The target was a flavin reductase-like domain-containing protein. The site occupied by the binder consisted mostly of loops, bordered by a few strand residues and a short stretch of helix.

Target sequence: MSQLSDDFRTAFRHHPAGVALITATVDEVPYGLTISSLASLSIAPVSVSFSLSKESGAAGAVLAATSFMIHMLGEEHEELATNFARPGAPRFTPEQNFQFLPTGEPYLAGAPIAFRSSIHSSISVGGSRLIAAEVHEIIQGTPQQHLLHQDRRYLRLSGLHSGIQQA

The starting design, a 78-residue minibinder: QPLFSYTPDDLAAYARLKPLLKRVLYYIDNGDDEDALAAIDEALEALEREPASPRFRKWFRADMEWAREFVRERMARQ

In silico complex, binder last:
């Protein structure tokens, strides 16, 4: 492992990021993965970007799906985000409150915002893939403070906002 | 368009399977790979005794196979 690679990982560990959940259904089997790379890309066409670090398992399912859901997670979803990032943890359990669109995509109704999307284009870099995805539908769910991640921890800004509410 | 969710039989099946899922996670988290594989097999056997819907069965098997793939990949790197 190079010094540059180590320094790079350390630098990005400190970078605060929003937490999203991508879900897809392929051959009637649901898949999901937690990401922290979601970014706005364009408004014409309405698009986002994100990266996938593997092309198998859940990431492979996203690449194979006709369309998929991208959920911006709320603070109540900390455990859910952990479970979808944690190997072996249960996924799509009844307690996780997924519903399914007529086209099969798992939908998290409690998420503050969700996008039904499809891949527009992608670029491979090493073992990773950068995705540009077109957004076809925006579904608003339960309003709440969005979940953030930094320094290998989830952050809860709602407590800080309560302390700064007078502003 | 109408959304769909789990049946009452699926909910009952999940309640009975949940302790086994917790054991799988426990072994994975502790690095007890052989025990994790055995717990995964036990959970899949227990699923076969549940009157759950075909969709629930398919999803549960996929979760257990996902866990198995992770454990096997970790064992292969040792």
């Amino acid at each position: 492992m190079s010094q540059l690679s180590d320094d790079f990982r350390t630098a990005f560990r400190h970078h605060p990021a929003g937490v999203a959940l991508i879900t897809a259904t392929v051959d009637e089997v649901p898949y999901g993965l937690t990401i922290s790379s979601l970014a706005s890309l364009s408004i014409a066409p309405v698009s986002v970007s994100f990266s996938l670090s593997k092309e198998s398992g859940a990431a492979g399912a996203v690449l194979a799906a006709t369309s998929f859901m991208i959920h911006m997670l709320g603070e109540e979803h900390e455990e859910l985000a952990t479970n979808f990032a944690r190997p072996g943890a249960p996924r799509f359990t009844p307690e996780q409150n997924f519903q399914f669109l007529p086209t099969g995509e798992p939908y998290l109704a409690g998420a503050p915002i969700a996008f039904r999307s499809s891949i527009h284009s992608s670029i491979s870099v090493g073992g990773s893939r950068l995705i540009a995805a077109e957004v076809h539908e925006i579904i608003q769910g339960t309003p709440q403070q969005h979940l953030l991640h930094q320094d290998r921890r989830y952050l809860r800004l709602s407590g800080l906002h309560s302390g700064i509410q007078q502003a | 368009q109408p959304l769909f969710s789990y049946t009452p039989d699926d909910l009952a099946a999940y309640a009975r399977l949940k302790p086994l899922l917790k054991r799988v996670l426990y072994y994975i988290d502790n690095g007890d790979d052989e025990d994790a594989l055995a717990a995964i097999d036990e959970a899949l056997e227990a699923l076969e005794r549940e009157p759950a819907s075909p969709r629930f069965r398919k999803w549960f098997r996929a979760d257990m196979e996902w866990a198995r793939e992770f454990v096997r990949e970790r064992m292969a790197r040792q």

Every gain, loss and lack of effect described here was a computational estimate, and the structures too were modelled rather than measured.

At the start, the binder's N-terminal loop lay against the target around F100. Its helix 1 followed the target segment from R86 to E95, with a salt bridge at each end, while its helix 3 reached target D27 to P30, P87 and R91. Each mutant was made from the working design, the best one up to that point, and compared with it. All changes were in the binder.

The first mutant, Y6I with D29F, was predicted to diminish binding greatly. Binder Y6 had hydrogen-bonded to the backbone of target F92 and rested against T93 and P94, while binder D29 had paired with target R86. Isoleucine has no hydroxyl and phenylalanine no charge, so either loss could explain why the mutant could not be placed reliably on the target.

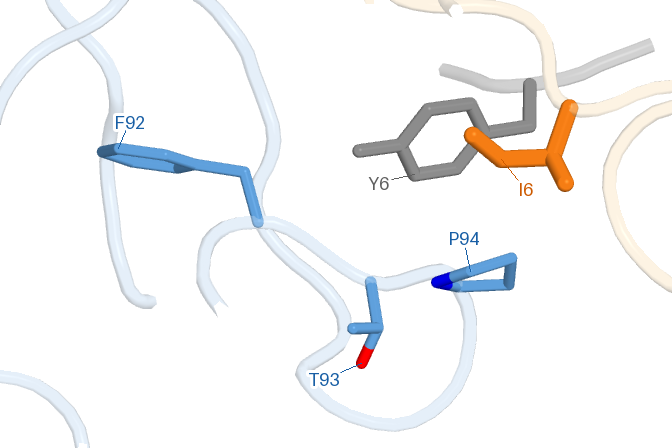
Y6I is shown beside target F92, T93 and P94, with the old side chain gray, the new one orange and target residues blue. These views use one predicted model apiece and draw its polar contacts as dashes; the text goes by what most predictions agree on, which may be fewer bonds.

Combining L21F, A62G and F70L reduced predicted binding. Binder L21 and F70 had leaned on target P90 and P87, respectively, while binder A62 had only grazed the site. The new binding arrangement was uncertain. A poorer fit against the prolines was one possible cause, and a helix loosened by glycine another.

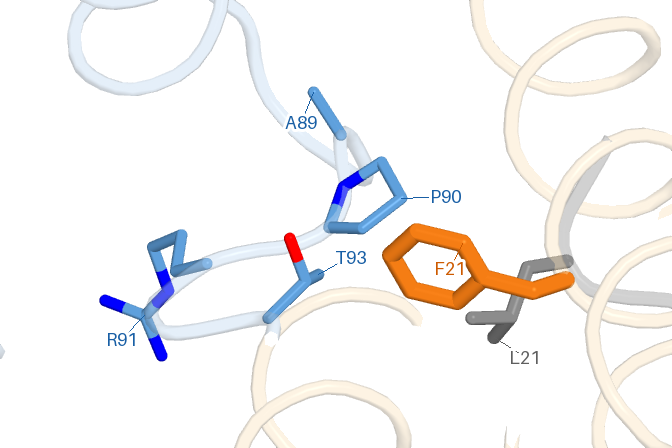
L21F is overlaid on the earlier pose, near target A89, P90, R91 and T93.

With D63M and W66K, predicted binding was essentially unchanged. Binder D63 had held target R91 by a salt bridge and a backbone hydrogen bond, and binder W66 had lain against the same arginine. The methionine instead met target P90, and the lysine target Y31. These new contacts may have offset the losses, and the starting design was kept.

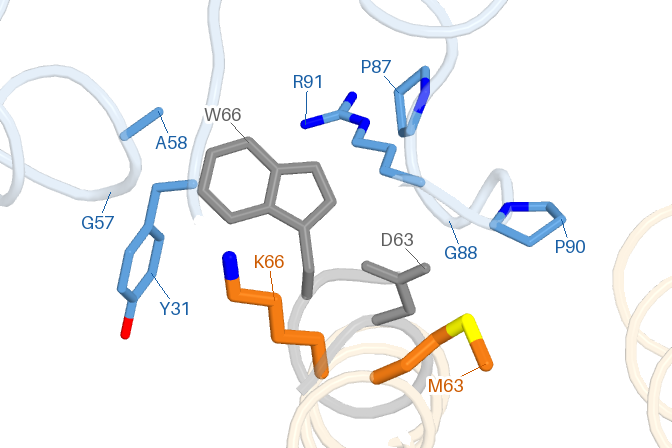
W66K and D63M appear among target residues including Y31, P90 and R91.

The pair Y14I and I28L ranked far worse. Binder Y14 had spread across target T93, P94 and E95 and hydrogen-bonded to that glutamate, whereas binder I28 had scarcely reached target P87 and G88. No dependable model of the complex emerged, but removal of the tyrosine's ring and hydroxyl was the likelier cause.

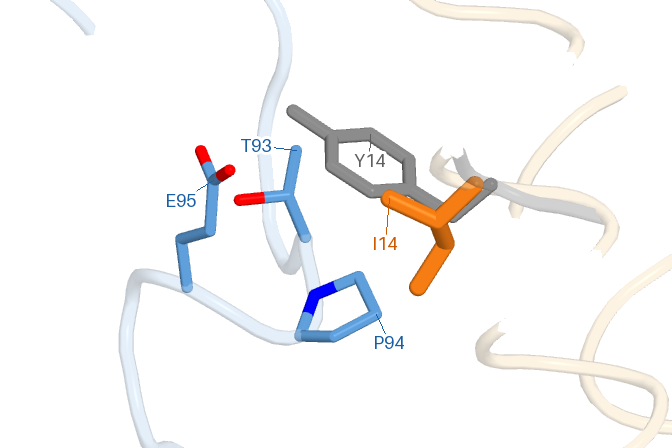
Y14I is superimposed on the earlier pose beside target T93, P94 and E95.

R49K, W66Q and F70H together were predicted to boost binding. Binder position 49, in helix 2, had no lasting target contact with either side chain. Binder Q66 lay against target Y31, where the tryptophan had used target R91, and binder H70 kept a ring on target P87. Smaller, more polar residues may have suited this face of helix 3, though no single change could be credited. This mutant became the working design.

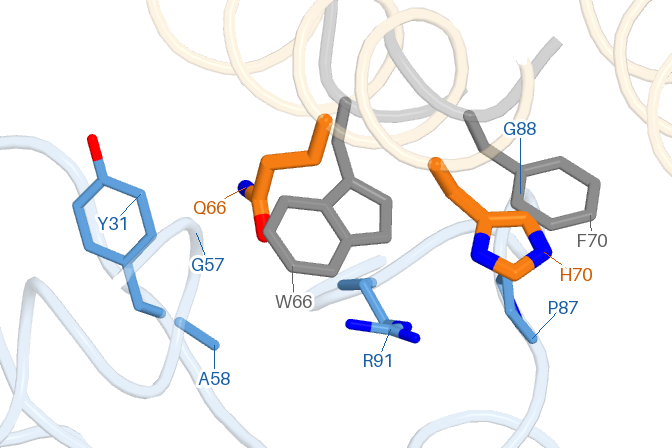
W66Q and F70H are drawn with target Y31, P87, G88 and R91.

The combination of L11F, I28M and H70V was predicted to be harmless but brought no gain, so it was not kept. Binder position 11 still touched target P94, position 70 still touched target P87, and position 28 stayed at the fringe. Elsewhere, binder Y14 lost its hydrogen bond to target E95, perhaps balanced by added packing on target P90 and P94.

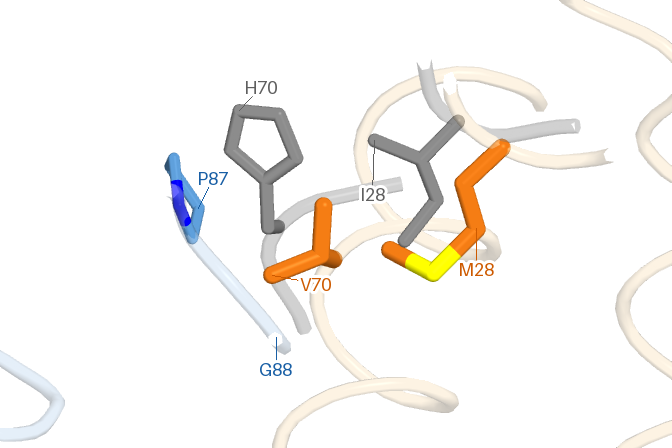
H70V and I28M are shown next to target P87 and G88.

F4L, D10S and D33N left predicted binding about the same. Binder F4 had rested on target F100, while the leucine only brushed target F92. Binder positions 10 and 33 made no consistent contact before or after. The aromatic ring at position 4 therefore seemed dispensable, although the working design stayed as it was.

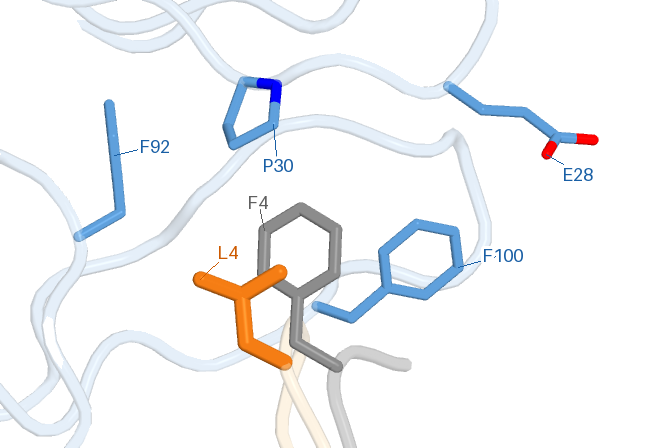
F4L is shown with target E28, P30, F92 and F100.

A mutant carrying Y14L, D29N and E69D was predicted to destabilize the complex severely. Leucine could not reproduce the hydrogen bond from binder Y14 to target E95, and neutral asparagine could not keep the salt bridge to target R86. Binder E69 had made no regular contact. The mutant's placement was unreliable, plausibly because the hold of helix 1 had been weakened at both ends.

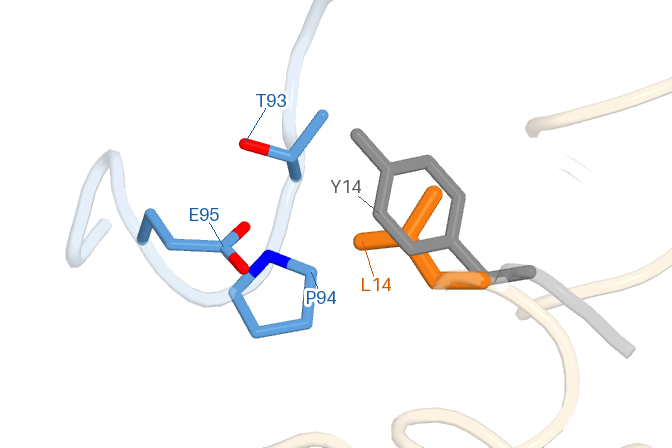
Y14L appears alongside target T93, P94 and E95.

L25I with Q66K was predicted to be harmful. Binder L25 had nestled against target R86 and A89, whereas isoleucine met target P90. Binder K66 kept the contact with target Y31 and added a hydrogen bond to the backbone of target P30. Since lysine had been tolerated there in another combination, suspicion fell on isoleucine, whose branch near the backbone is less favorable in a helix.

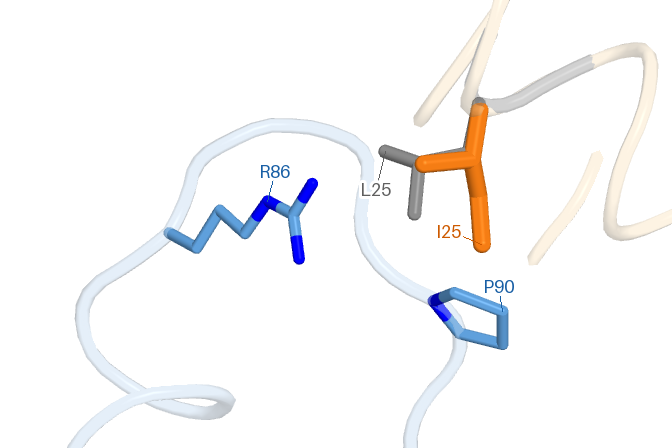
L25I is shown near target R86 and P90, with the old binder overlaid on the new pose.

Predicted binding improved with Q1A, F4L and D29E. Binder Q1 had by then no stable contact, while alanine settled on target P102. Binder L4 retained the packing on target F100, and binder E29 the salt bridge to target R86. Glutamate's extra reach may have eased that pairing, but its share could not be separated from the others. All three changes were carried forward.

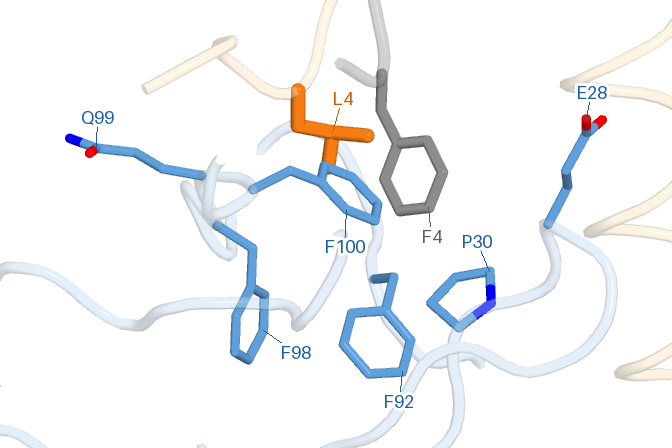
F4L is drawn among target residues including P30, F92, Q99 and F100.

Y14A, L25R and E73F sharply reduced predicted binding. Alanine removed the ring that had covered target T93 to E95, and arginine put a positive charge where binder L25 had touched target R86, inviting repulsion. Binder E73 had only skimmed target K54 and S56. Without a trustworthy bound structure, these explanations remained inferences.

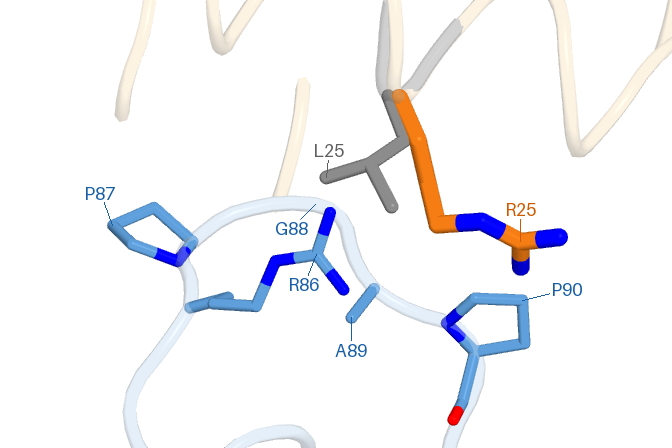
L25R is overlaid on the earlier pose beside target R86 through P90.

K18R with A62L was predicted to be very harmful. Binder R18 preserved the lysine's salt bridge to target E95. Binder L62 extended the alanine's contact with target V29 to P30, but binder W59 lost its hydrogen bond to the backbone of target E28, and binder Q66 left target Y31. The bulkier leucine may have wedged its neighbors away from the target.

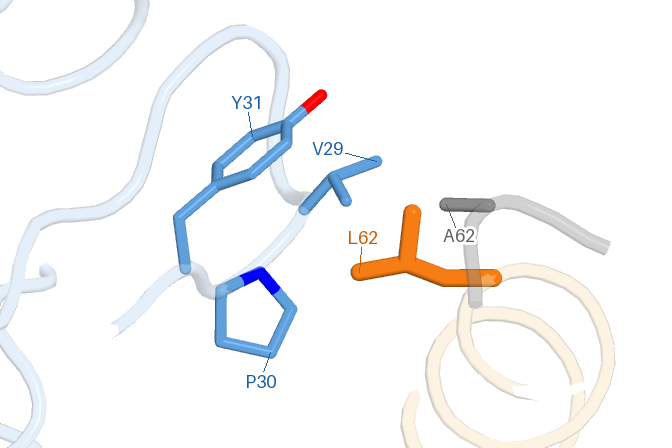
A62L is shown against target V29, P30 and Y31.

The mutant with Y6R, Y14R and D63N ranked much worse. Both binder tyrosines had packed around target P94, and binder D63 had hydrogen-bonded to the backbone of target R91. No convincing bound arrangement remained. Asparagine can still form hydrogen bonds, so exchanging the flat rings for flexible, charged chains was the more probable problem.

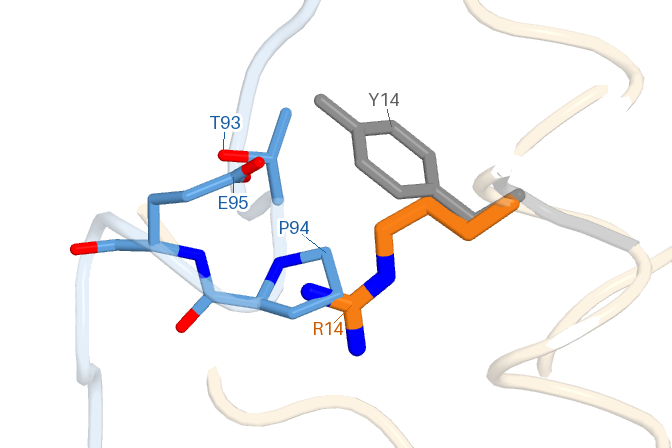
Y14R is superimposed on the earlier pose with target T93, P94 and E95.

I28V and D63Q were jointly predicted to stabilize the complex. Binder V28, like the isoleucine, hardly touched target P87 and G88, and binder Q63 kept the hydrogen bond to the backbone of target R91. The clearest difference was at binder W59, which switched its hydrogen bond from the backbone of target E28 to that of R91 and settled against target F92 and T93. This reseating may have outweighed packing lost in the binder's N-terminal loop. The mutant became the working design.

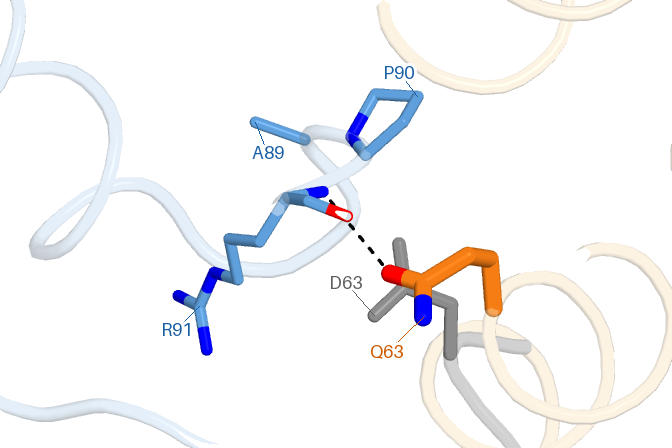
D63Q appears beside target A89, P90 and R91.

L3G with L25H was predicted to diminish binding. Binder H25 kept the leucine's contacts and added hydrogen bonds to target R86 and the backbone of target A89. However, glycine largely gave up the hold of binder L3 on target F100, and binder L21 came off target P90. The new hydrogen bonds apparently did not repay the lost packing and a more flexible loop.

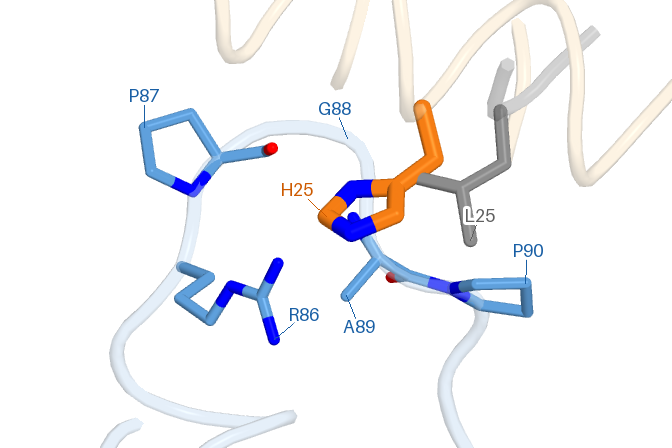
L25H is shown along target R86 through P90.

With Y6M and Q63Y, predicted binding was greatly reduced. Binder M6 still touched target P94 but lacked the tyrosine's hydrogen bond to the backbone of target F92. Binder Y63 bonded to the backbone of target G88 and A89 in place of R91. Meanwhile, binder L4, L11 and L21 lost their packing, suggesting that the changes had shifted the wider interface.

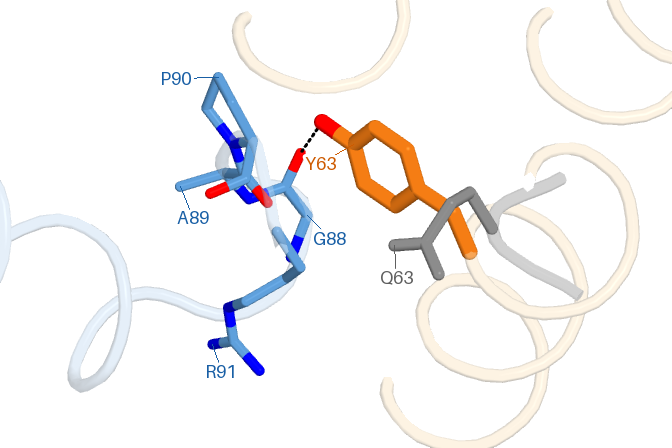
Q63Y is drawn with target G88, A89, P90 and R91.

A1S, L3F and L25A were predicted to be helpful as a set. Binder L3 had touched only target F100, whereas phenylalanine also reached target T25, E28, V29 and P30. Binder S1 met target F100, where alanine had just grazed target Q99. Binder A25 surrendered most of the leucine's packing, while nearby V28 closed onto target G88. The broad contact of F3 was a plausible, though unisolated, source of the gain, and all three changes were kept.

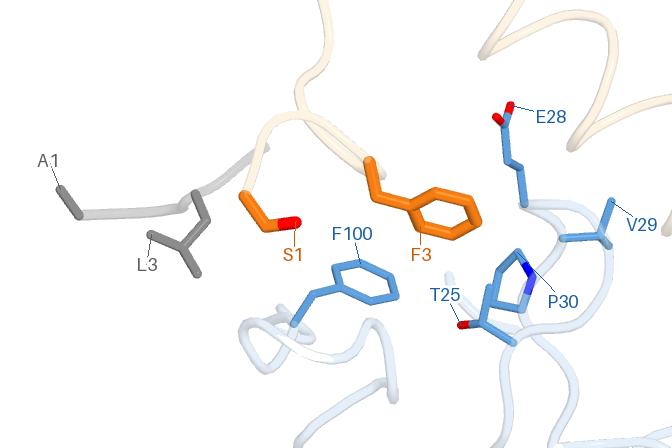
L3F and A1S are shown with target T25, E28, V29, P30 and F100, with the old binder overlaid on the new pose.

This mutant was the best design overall. It ranked far better than the start, and its interface was predicted with confidence. In that model, the unchanged binder E73 also formed a salt bridge with target K54 and a hydrogen bond with target S56.

Final sequence: SPFLSYTPDDLAAYARLKPLLKRVAYYVENGDDEDALAAIDEALEALEKEPASPRFRKWFRAQMEQAREHVRERMARQ

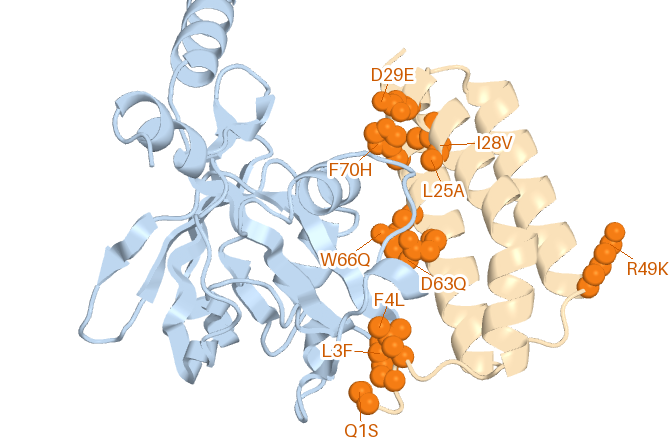
The whole final complex is shown with the target pale blue, the binder pale orange and side chains that differ from the start as orange spheres.

Taken together, the predictions favored tyrosines at binder positions 6 and 14, packed around target P94 and hydrogen-bonded to the target's F92 backbone and E95. Every mutant that replaced either ranked far worse, although each carried other changes too. The favored designs also had complementary charges along helix 1, with lysine at 18 facing target E95 and an acidic residue at 29 facing target R86.

Around these anchors, the predictions favored phenylalanine at binder position 3 between target P30 and F100, nonpolar side chains at 4, 11 and 21, and tryptophan at 59 against target R91 to T93. Glutamines at binder positions 63 and 66 and histidine at 70 suited helix 3, while small nonpolar residues sufficed at 25 and 28. With the caution that changes were always tested in groups, the predictions argued against losing either tyrosine, neutralizing position 29, placing glycine at 3, or replacing the alanine at 62 with glycine or leucine. Extra contacts were not favored when they came at the expense of established packing elsewhere.